Side-chain replacements in a nanobody directed at a Serratia antiterminator Q family protein

The binder, a 118-residue nanobody (VHH), covered a surface of the Serratia antiterminator Q family protein made of helices and an adjoining proline-containing loop. Aliphatic and aromatic side chains lay there among acidic and basic ones.

Target sequence: MKLDMYEVLSRWGVWARESSGVDYPPIAAGFKGLLPPANSGKESCNDDDGLLIDGCVARLKKYKPDEYDLVIVHHVYGVSLRKIARIRRCSDGTIRKEMQIAEGFIMGILCMLNVQFGSIFN

Starting binder sequence: QVQLVESGGGLVQPGGSLRLSCAASGFTLSDYAVNWYRQVPGQGLEWVTSIFPSGLIFYADSVKGRFTVSRDNPKSTVSLQMNSLKPEDTGVYYCMASDIIGRSEYHWGQGTQVTVSS

In silico complex, binder last:
């Protein structure tokens, strides 16, 4: 089974919302007054995996703040990448590249920590 | 020791303007997303706007084009410029600073009253 960093961040994002105890703003709501539940059937992760990825994302924040905000806005707040690109006045390709940079950064940390691919999110 | 304090509320007539301020002490506001909410009389808490550390900004549809949020990291403040105010903008305005990383840290202010009435 291959490690899908997009899915890793998606499940971490659900975990991060559920761990907060705070109602996050309905930024992604596209319908007037209708906001789906924070966990719209997306899978979370256990606390050990959540804390591991949380530490990786904290390092992303320190060294790559623009990519960090992209991860948060997309994976925690649920805003589409296309909408983010419009707000930043950049191409969809630029936003996808920034997401790939964030994913690669976190993958690099996981490799340095010698994290077994099959041991997380199982 | 850790505080987030709103100011700048008051009474204005419809069409008027107010500038709210949200000031942090005891922590580094530049690391936080800052959110403005309002408590409308007879209704629940309503999200107004959010500004992220990178400068990404989001507004509720009801305030787009009329409200502008900005961040002054050296002063550890976030401001909400409210123009073309309407009676339905009346409420208690709260700022909330949140950081998703590390136990989802958050801080709330105590609120500032905005009243729009003729």
């Amino acid at each position: 089974m291959k490690l899908d960093m997009y899915e890793v961040l998606s499940r971490w994002g659900v975990w991060a919302r559920e761990s907060s105890g705070v109602d996050y703003p309905p930024i992604a709501a596209g319908f007037k007054g209708l906001l789906p539940p924070a966990n719209s059937g997306k899978e979370s992760c256990n606390d050990d995996d959540g804390l591991l990825i949380d530490g990786c994302v904290a390092r992303l924040k320190k060294y790559k703040p623009d990519e960090y905000d992209l991860v948060i806005v997309h994976h925690v707040y649920g805003v589409s990448l296309r909408k983010i690109a419009r707000i930043r006045r950049c191409s969809d390709g630029t936003i996808r590249k920034e997401m790939q940079i964030a994913e690669g950064f976190i993958m690099g940390i996981l490799c340095m920590l010698n994290v077994q691919f099959g041991s997380i999110f199982n | 020791q850790v505080q987030l304090v709103e100011s700048g509320g008051g009474l204005v007539q419809p069409g008027g303007s107010l500038r709210l301020s949200c000031a942090a002490s005891g922590f580094t506001l530049s690391d936080y997303a800052v959110n403005w909410y309002r408590q409308v009389p007879g209704q629940g808490l309503e999200w107004v706007t959010s500004i992220f550390p990178s400068g990404l900004i989001f507004y509720a549809d009801s305030v787009k084009g009329r409200f502008t949020v900005s961040r002054d990291n050296p002063k550890s403040t976030v401001s909400l410029q409210m123009n073309s105010l309407k009676p339905e903008d009346t409420g208690v305005y709260y700022c909330m600073a949140s950081d998703i990383i590390g136990r989802s840290e958050y801080h709330w202010g105590q609120g500032t009253q905005v009243t729009v009435s003729s």

All structures and effects on binding were computed, not measured. Residues are numbered sequentially along each chain, not by an antibody scheme. In each round, replacements were made in the best design so far, the incumbent, and judged against it.

At the start, the binder's framework residue W47 lay on target P25, P26 and I27. In CDR2, F52, L56 and F58 covered a largely nonpolar patch that included target I27, V73, I84 and I87, while P53 and S54 met target D69. CDR3 placed I100 and I101 around target W12, G102 at target D54 and Y106 on target V22. Binder D31 and D99 both contacted target K61.

In round 1, S50D+Y106D likely disfavored complex formation. S50 in CDR2 had only grazed target P25 and I27, whereas Y106 had rested on target V22. The variant could not be placed reliably, so its contacts were unknown. Either replacement may have been costly because it brought a carboxylate near nonpolar side chains.

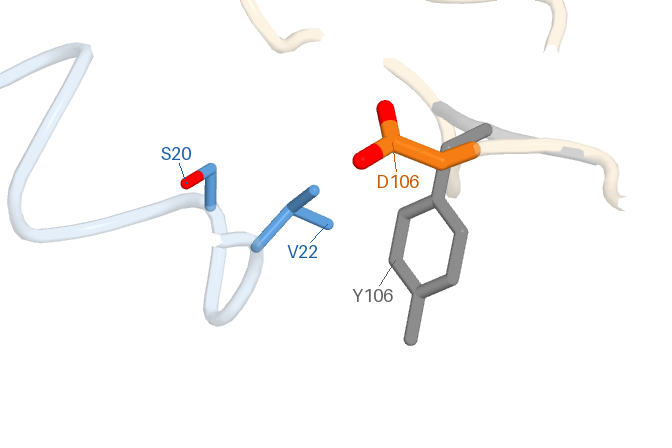
Y106D near target S20 and V22, with the variant laid onto the earlier pose (old side chain gray, new one orange, target residues blue). In every panel, a dashed line is a polar contact in that particular model; the text goes by what most predictions agree on, which may be fewer bonds.

Computationally, the binder carrying F58N in round 2 bound unfavorably compared with the incumbent. F58 had lain against target I27, V73, V79 and I87, and no dependable pose emerged without it. A small polar amide probably could not cover this hydrophobic patch as the phenyl ring had.

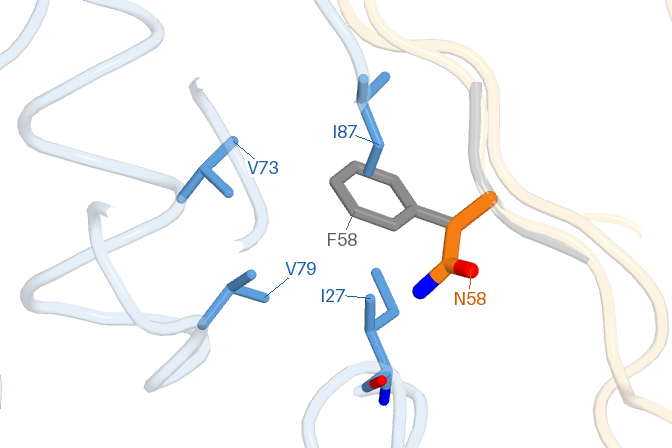
F58N, overlaid on the earlier pose, with target I27, V73, V79 and I87.

When D99I+I101V+Y106E was made in round 3, predicted binding went up. Within CDR3, I99 gave up the salt bridge from D99 to target K61 and made only glancing contact. V101 kept the isoleucine's contacts with target W12, V57, A58 and Y68 and added target D54. E106 stayed on target V22 and hydrogen-bonded to the backbone of target D23, although this brought like charges together. The new contacts may have outweighed the lost salt bridge, but no single replacement could be credited. All three were carried forward.

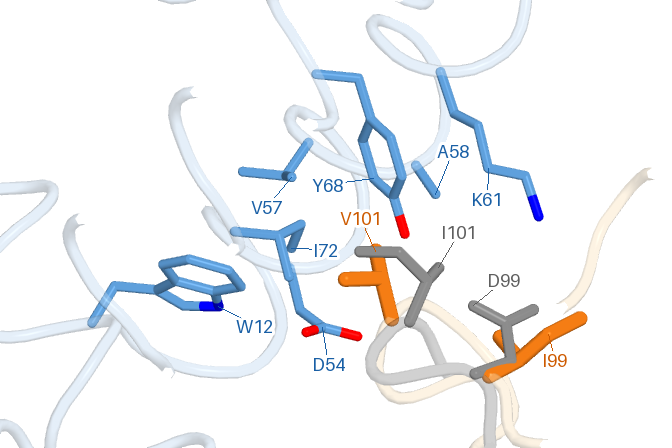
I101V and D99I among target W12, D54, V57, A58, K61 and Y68.

After G55S in round 4, the binder was predicted to hold the target more tightly than the incumbent did. Glycine and serine alike only brushed target D69, so the contacts did not explain the gain. Serine is less flexible and may have steadied the CDR2 loop. It was retained.

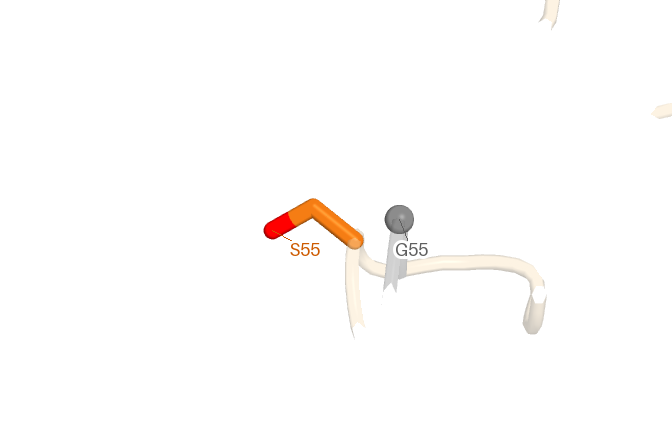
G55S, with no target residue close enough to be drawn.

In round 5, N35R+G102V was expected to weaken the complex greatly. N35 in CDR1 had been just within reach of target P25, and G102 had made a backbone hydrogen bond to target D54. The variant had no reliable pose. A long arginine might have crowded the target loop, or a branched valine might have strained the CDR3 backbone.

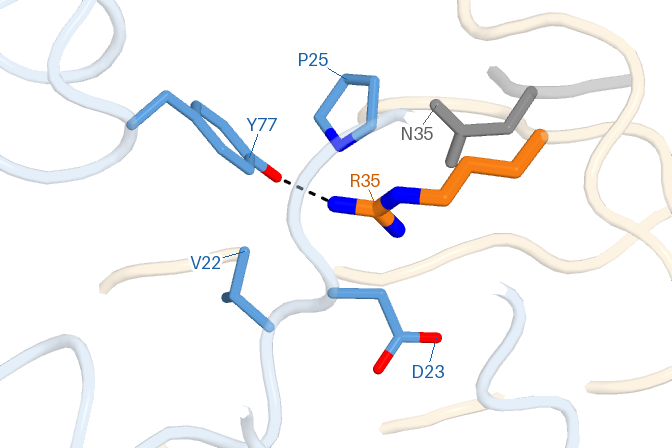
N35R with target V22, D23, P25 and Y77.

Bearing D31S+E106D in round 6, the binder was predicted to bind far less strongly. In the incumbent, D31 of CDR1 only skimmed target K61, while E106 lay against target V22 and D23 and bonded to the latter's backbone. The new contacts could not be assigned. Aspartate, shorter by a methylene, may have kept the repulsion from target D23 without reaching the backbone, though D31S could also have contributed.

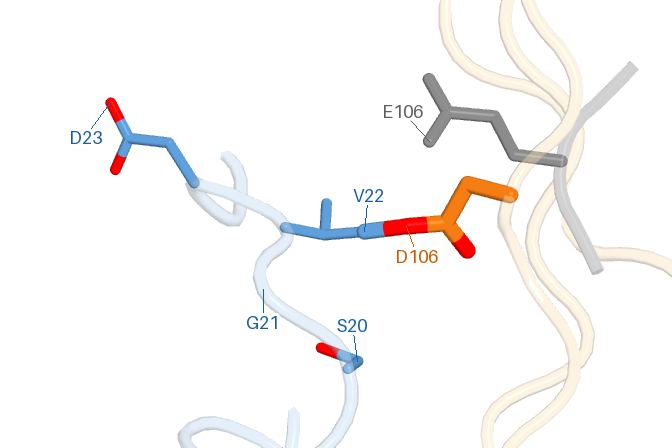
E106D beside target S20, G21, V22 and D23.

In round 7, F52I+S98D+V101R likely disfavored complex formation by a wide margin. F52 had contacted target I27, V73 and Y77, S98 had lightly touched target V22 and Y77, and V101 had occupied the site lined by target W12, V57, A58 and Y68. No trustworthy pose was obtained. Losing an aromatic ring and bringing charges into mostly nonpolar surroundings were both plausible causes.

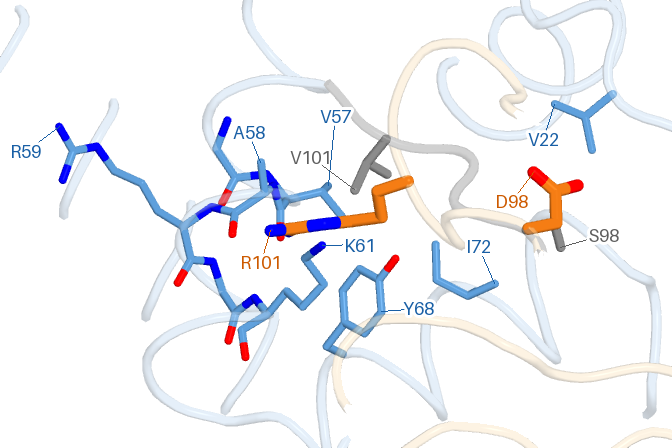
V101R and S98D, overlaid on the earlier pose, with target residues including V22, V57, A58, K61 and Y68.

Computationally, the round 8 binder carrying L56S bound very unfavorably compared with the incumbent. L56 had nestled against target V73, I84, I87 and R88. The serine variant could not be positioned with confidence, probably because a short hydroxyl side chain offered too little nonpolar surface there.

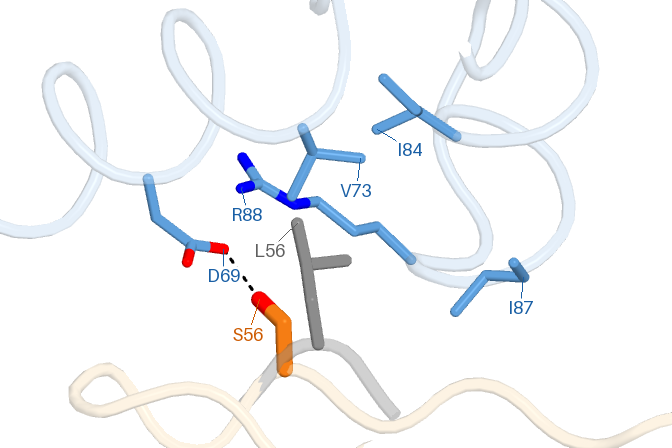
L56S with target D69, V73, I84, I87 and R88.

When L56P was made in round 9, predicted binding fell steeply. The same leucine contacts were at stake, and the pose was again uncertain. Proline is nonpolar but short, and it constrains the backbone. Together with the serine result, this suggested that the site needed a hydrophobic side chain with leucine's reach.

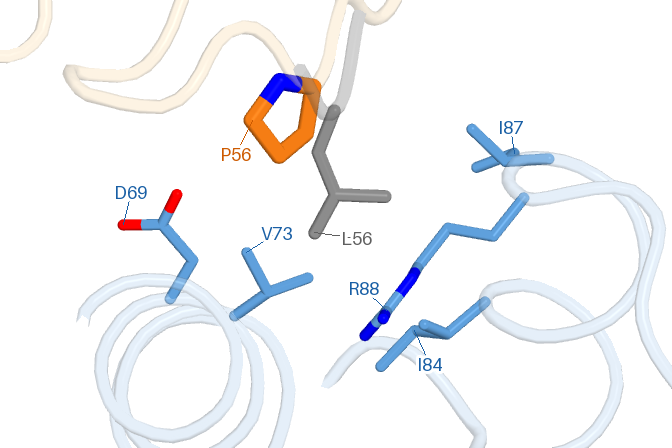
L56P with target D69, V73, I84, I87 and R88.

After D31N+P53T+E106Q in round 10, the modelled binder held the target more tightly than the incumbent did. N31 turned a faint contact with target K61 into a backbone hydrogen bond. T53 made backbone and side-chain hydrogen bonds to target D69, which proline had scarcely reached. Q106 kept the glutamate's contacts and replaced the charge repulsion at target D23 with a hydrogen bond. Nearby, binder S54 gained contact with target P65 and a hydrogen bond to target D66. Neutral donors appeared to suit these acidic residues, although the individual contributions were not separated. This variant became the incumbent.

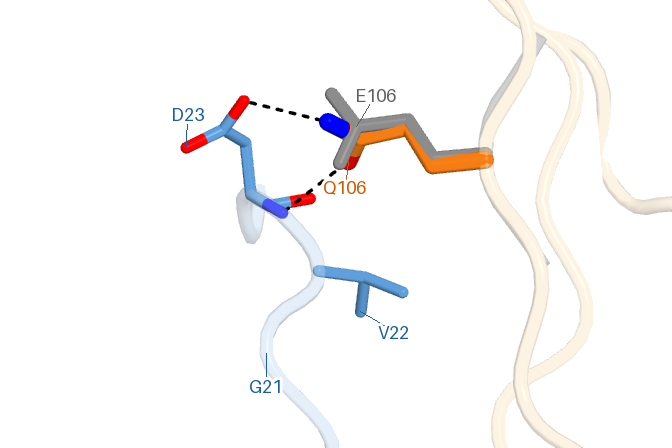
E106Q beside target G21, V22 and D23.

In round 11, N31D+G102D was expected to strengthen the complex. The restored D31 lay against target K61 and formed a salt bridge in place of the asparagine's backbone bond. D102 preserved the glycine's backbone bond to target D54 and added contact with target A58. Charge pairing, the extra packing or both could have accounted for the gain, and both replacements were kept.

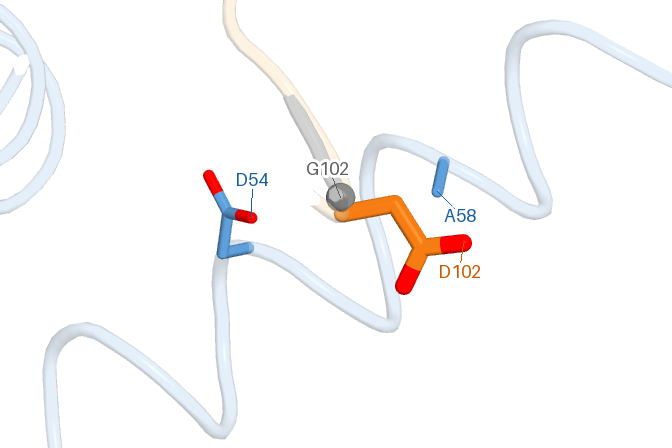
G102D with target D54 and A58.

Bearing S50F+F58Y+S104T in round 12, the binder was computed to bind much less strongly. Unlike the marginally engaged serine, F50 reached target V73 and Y77. Y58 hydrogen-bonded to target K83 but left target I27 and V73, while T104 in CDR3 stayed on target S20. Elsewhere, F52 lost target I27, W47 lost target P26, and the D31 salt bridge broke. The added bulk may have displaced the binder's aromatic residues from the target loop, at a cost the new contacts did not repay.

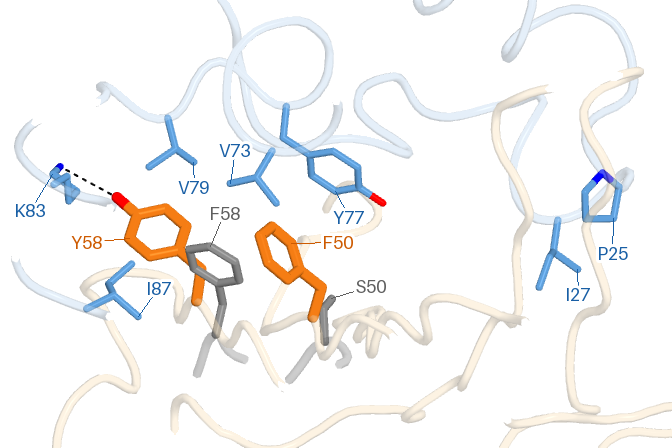
F58Y and S50F among target P25, I27, V73, Y77, V79, K83 and I87.

In round 13, S50P+I99P+Q106N likely disfavored complex formation strongly. The binder shifted, with P50 meeting target F31 and P99 making backbone hydrogen bonds to target K61 and Y68, where their predecessors had made little contact. N106 lost the glutamine's bonds to target D23. The D31 salt bridge also disappeared, as did the contacts of W47 with target P26 and F52 with target I27. The prolines may have reshaped the binder, and asparagine, like aspartate, may have been too short at position 106.

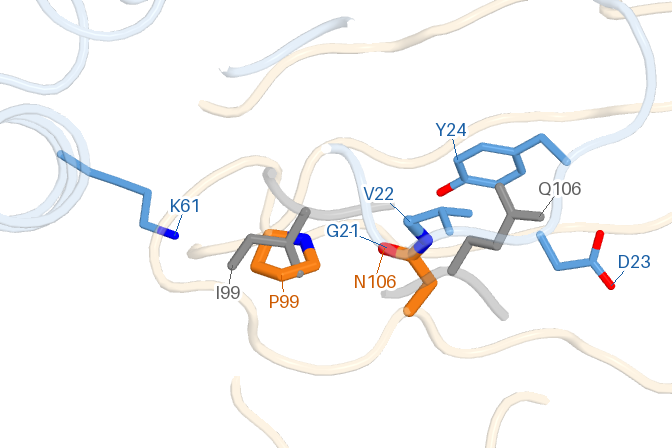
Q106N and I99P with target G21, V22, D23, Y24 and K61.

Computationally, the binder carrying F52L+S54I+D102N in round 14 bound far less favorably than the incumbent. In an altered pose, L52 kept target Y77 but lost target I27, I72 and V73. Binder I54 lay on target V73, without the serine's hydrogen bonds to target D66 and D69, and T53 lost its backbone bond to target D69. N102 still bonded to target D54 but left target A58. Disruption of both the nonpolar and polar contacts of CDR2 was a likely explanation.

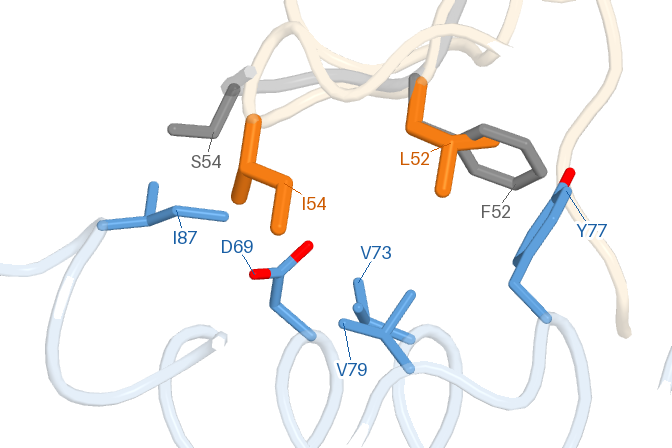
S54I and F52L, with the old binder laid onto the new pose, near target D69, V73, Y77, V79 and I87.

When S55R+F58V+D102S was made in round 15, predicted binding dropped sharply. S55 had by then acquired a backbone hydrogen bond to target D69. R55 instead formed a salt bridge with target D66 but approached the like-charged target R88. V58 made no lasting contact with the phenylalanine's hydrophobic patch, and F52 lost target I27. S102 kept the backbone bond to target D54 but not the contact with target A58. Given round 2, removal of the ring at position 58 probably contributed.

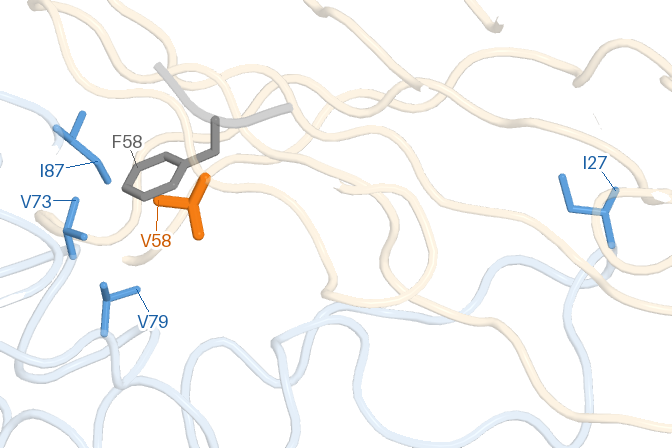
F58V with target I27, V73, V79 and I87.

After F52I+S55L+V101R in round 16, the binder was predicted to hold the target far more loosely than the incumbent did. The replacements affected the ring lying on target I27, I72, V73 and Y77, the serine bonded to target D69, and the valine beside target W12. No convincing pose was found. F52I and V101R had also appeared together in round 7, which suggested that at least one was poorly tolerated without showing which.

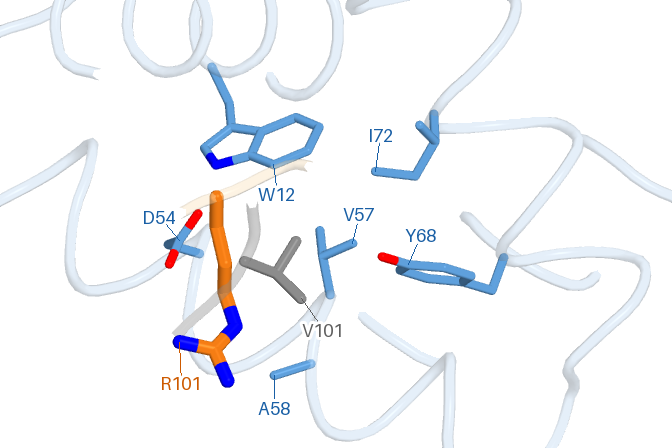
V101R, overlaid on the earlier pose, with target W12, D54, V57, A58, Y68 and I72.

In round 17, N35Y was expected to weaken the complex severely. Where asparagine had hardly contacted target P25, tyrosine hydrogen-bonded to target Y77. Other contacts appeared, including binder Y37 on target P26, but W47 lost target P25 and P26, and S54 no longer packed against target D69. The large ring seemed to have gained its hydrogen bond at the expense of the surrounding fit.

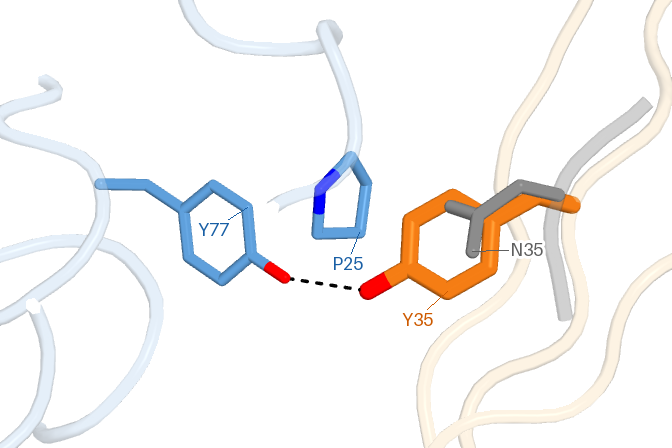
N35Y with target P25 and Y77.

The best design was the incumbent from round 11. It differed from the start by P53T+G55S+D99I+I101V+G102D+Y106Q and was predicted to bind far better, with a confidently modelled interface.

Final binder sequence: QVQLVESGGGLVQPGGSLRLSCAASGFTLSDYAVNWYRQVPGQGLEWVTSIFTSSLIFYADSVKGRFTVSRDNPKSTVSLQMNSLKPEDTGVYYCMASIIVDRSEQHWGQGTQVTVSS

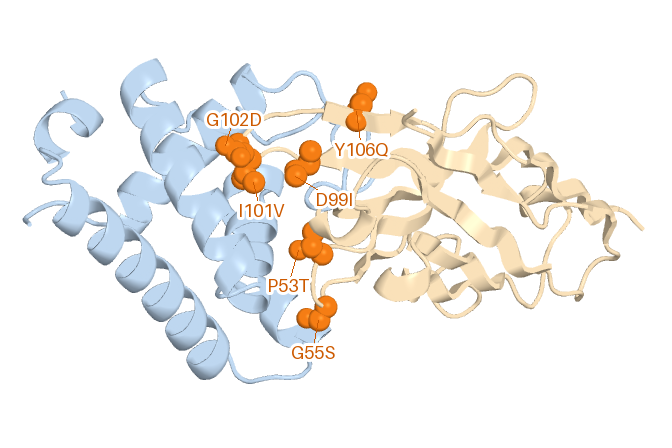
The whole final complex, with the target pale blue, the binder pale orange and the side chains that differ from the start as orange spheres.

Overall, the predictions favored a hydrophobic core of contacts bordered by hydrogen bonds. Single replacements supported leucine at binder position 56 and phenylalanine at 58, on the patch around target V73, I84 and I87. The best design also kept W47 and F52 against target I27, I100 on target Y24, I72 and V76, and a compact aliphatic residue at 101 beside target W12. Around these, the predictions favored small hydroxyl side chains at 53 to 55 facing target D66 and D69, a long neutral donor at 106 for target D23, and aspartates at 31, paired with target K61, and at 102, against target A58. Of these polar choices, only serine at 55 was tested alone.

The predictions argued against shortening 56 or 58 and against bulk at 35. With less certainty, because the replacements came in groups, they also disfavored aliphatic residues at 52, arginine at 101, short side chains at 106 and replacement of S50. New hydrogen bonds or salt bridges did not rescue predicted binding in variants whose aromatic residues lost contacts with target P25 to I27.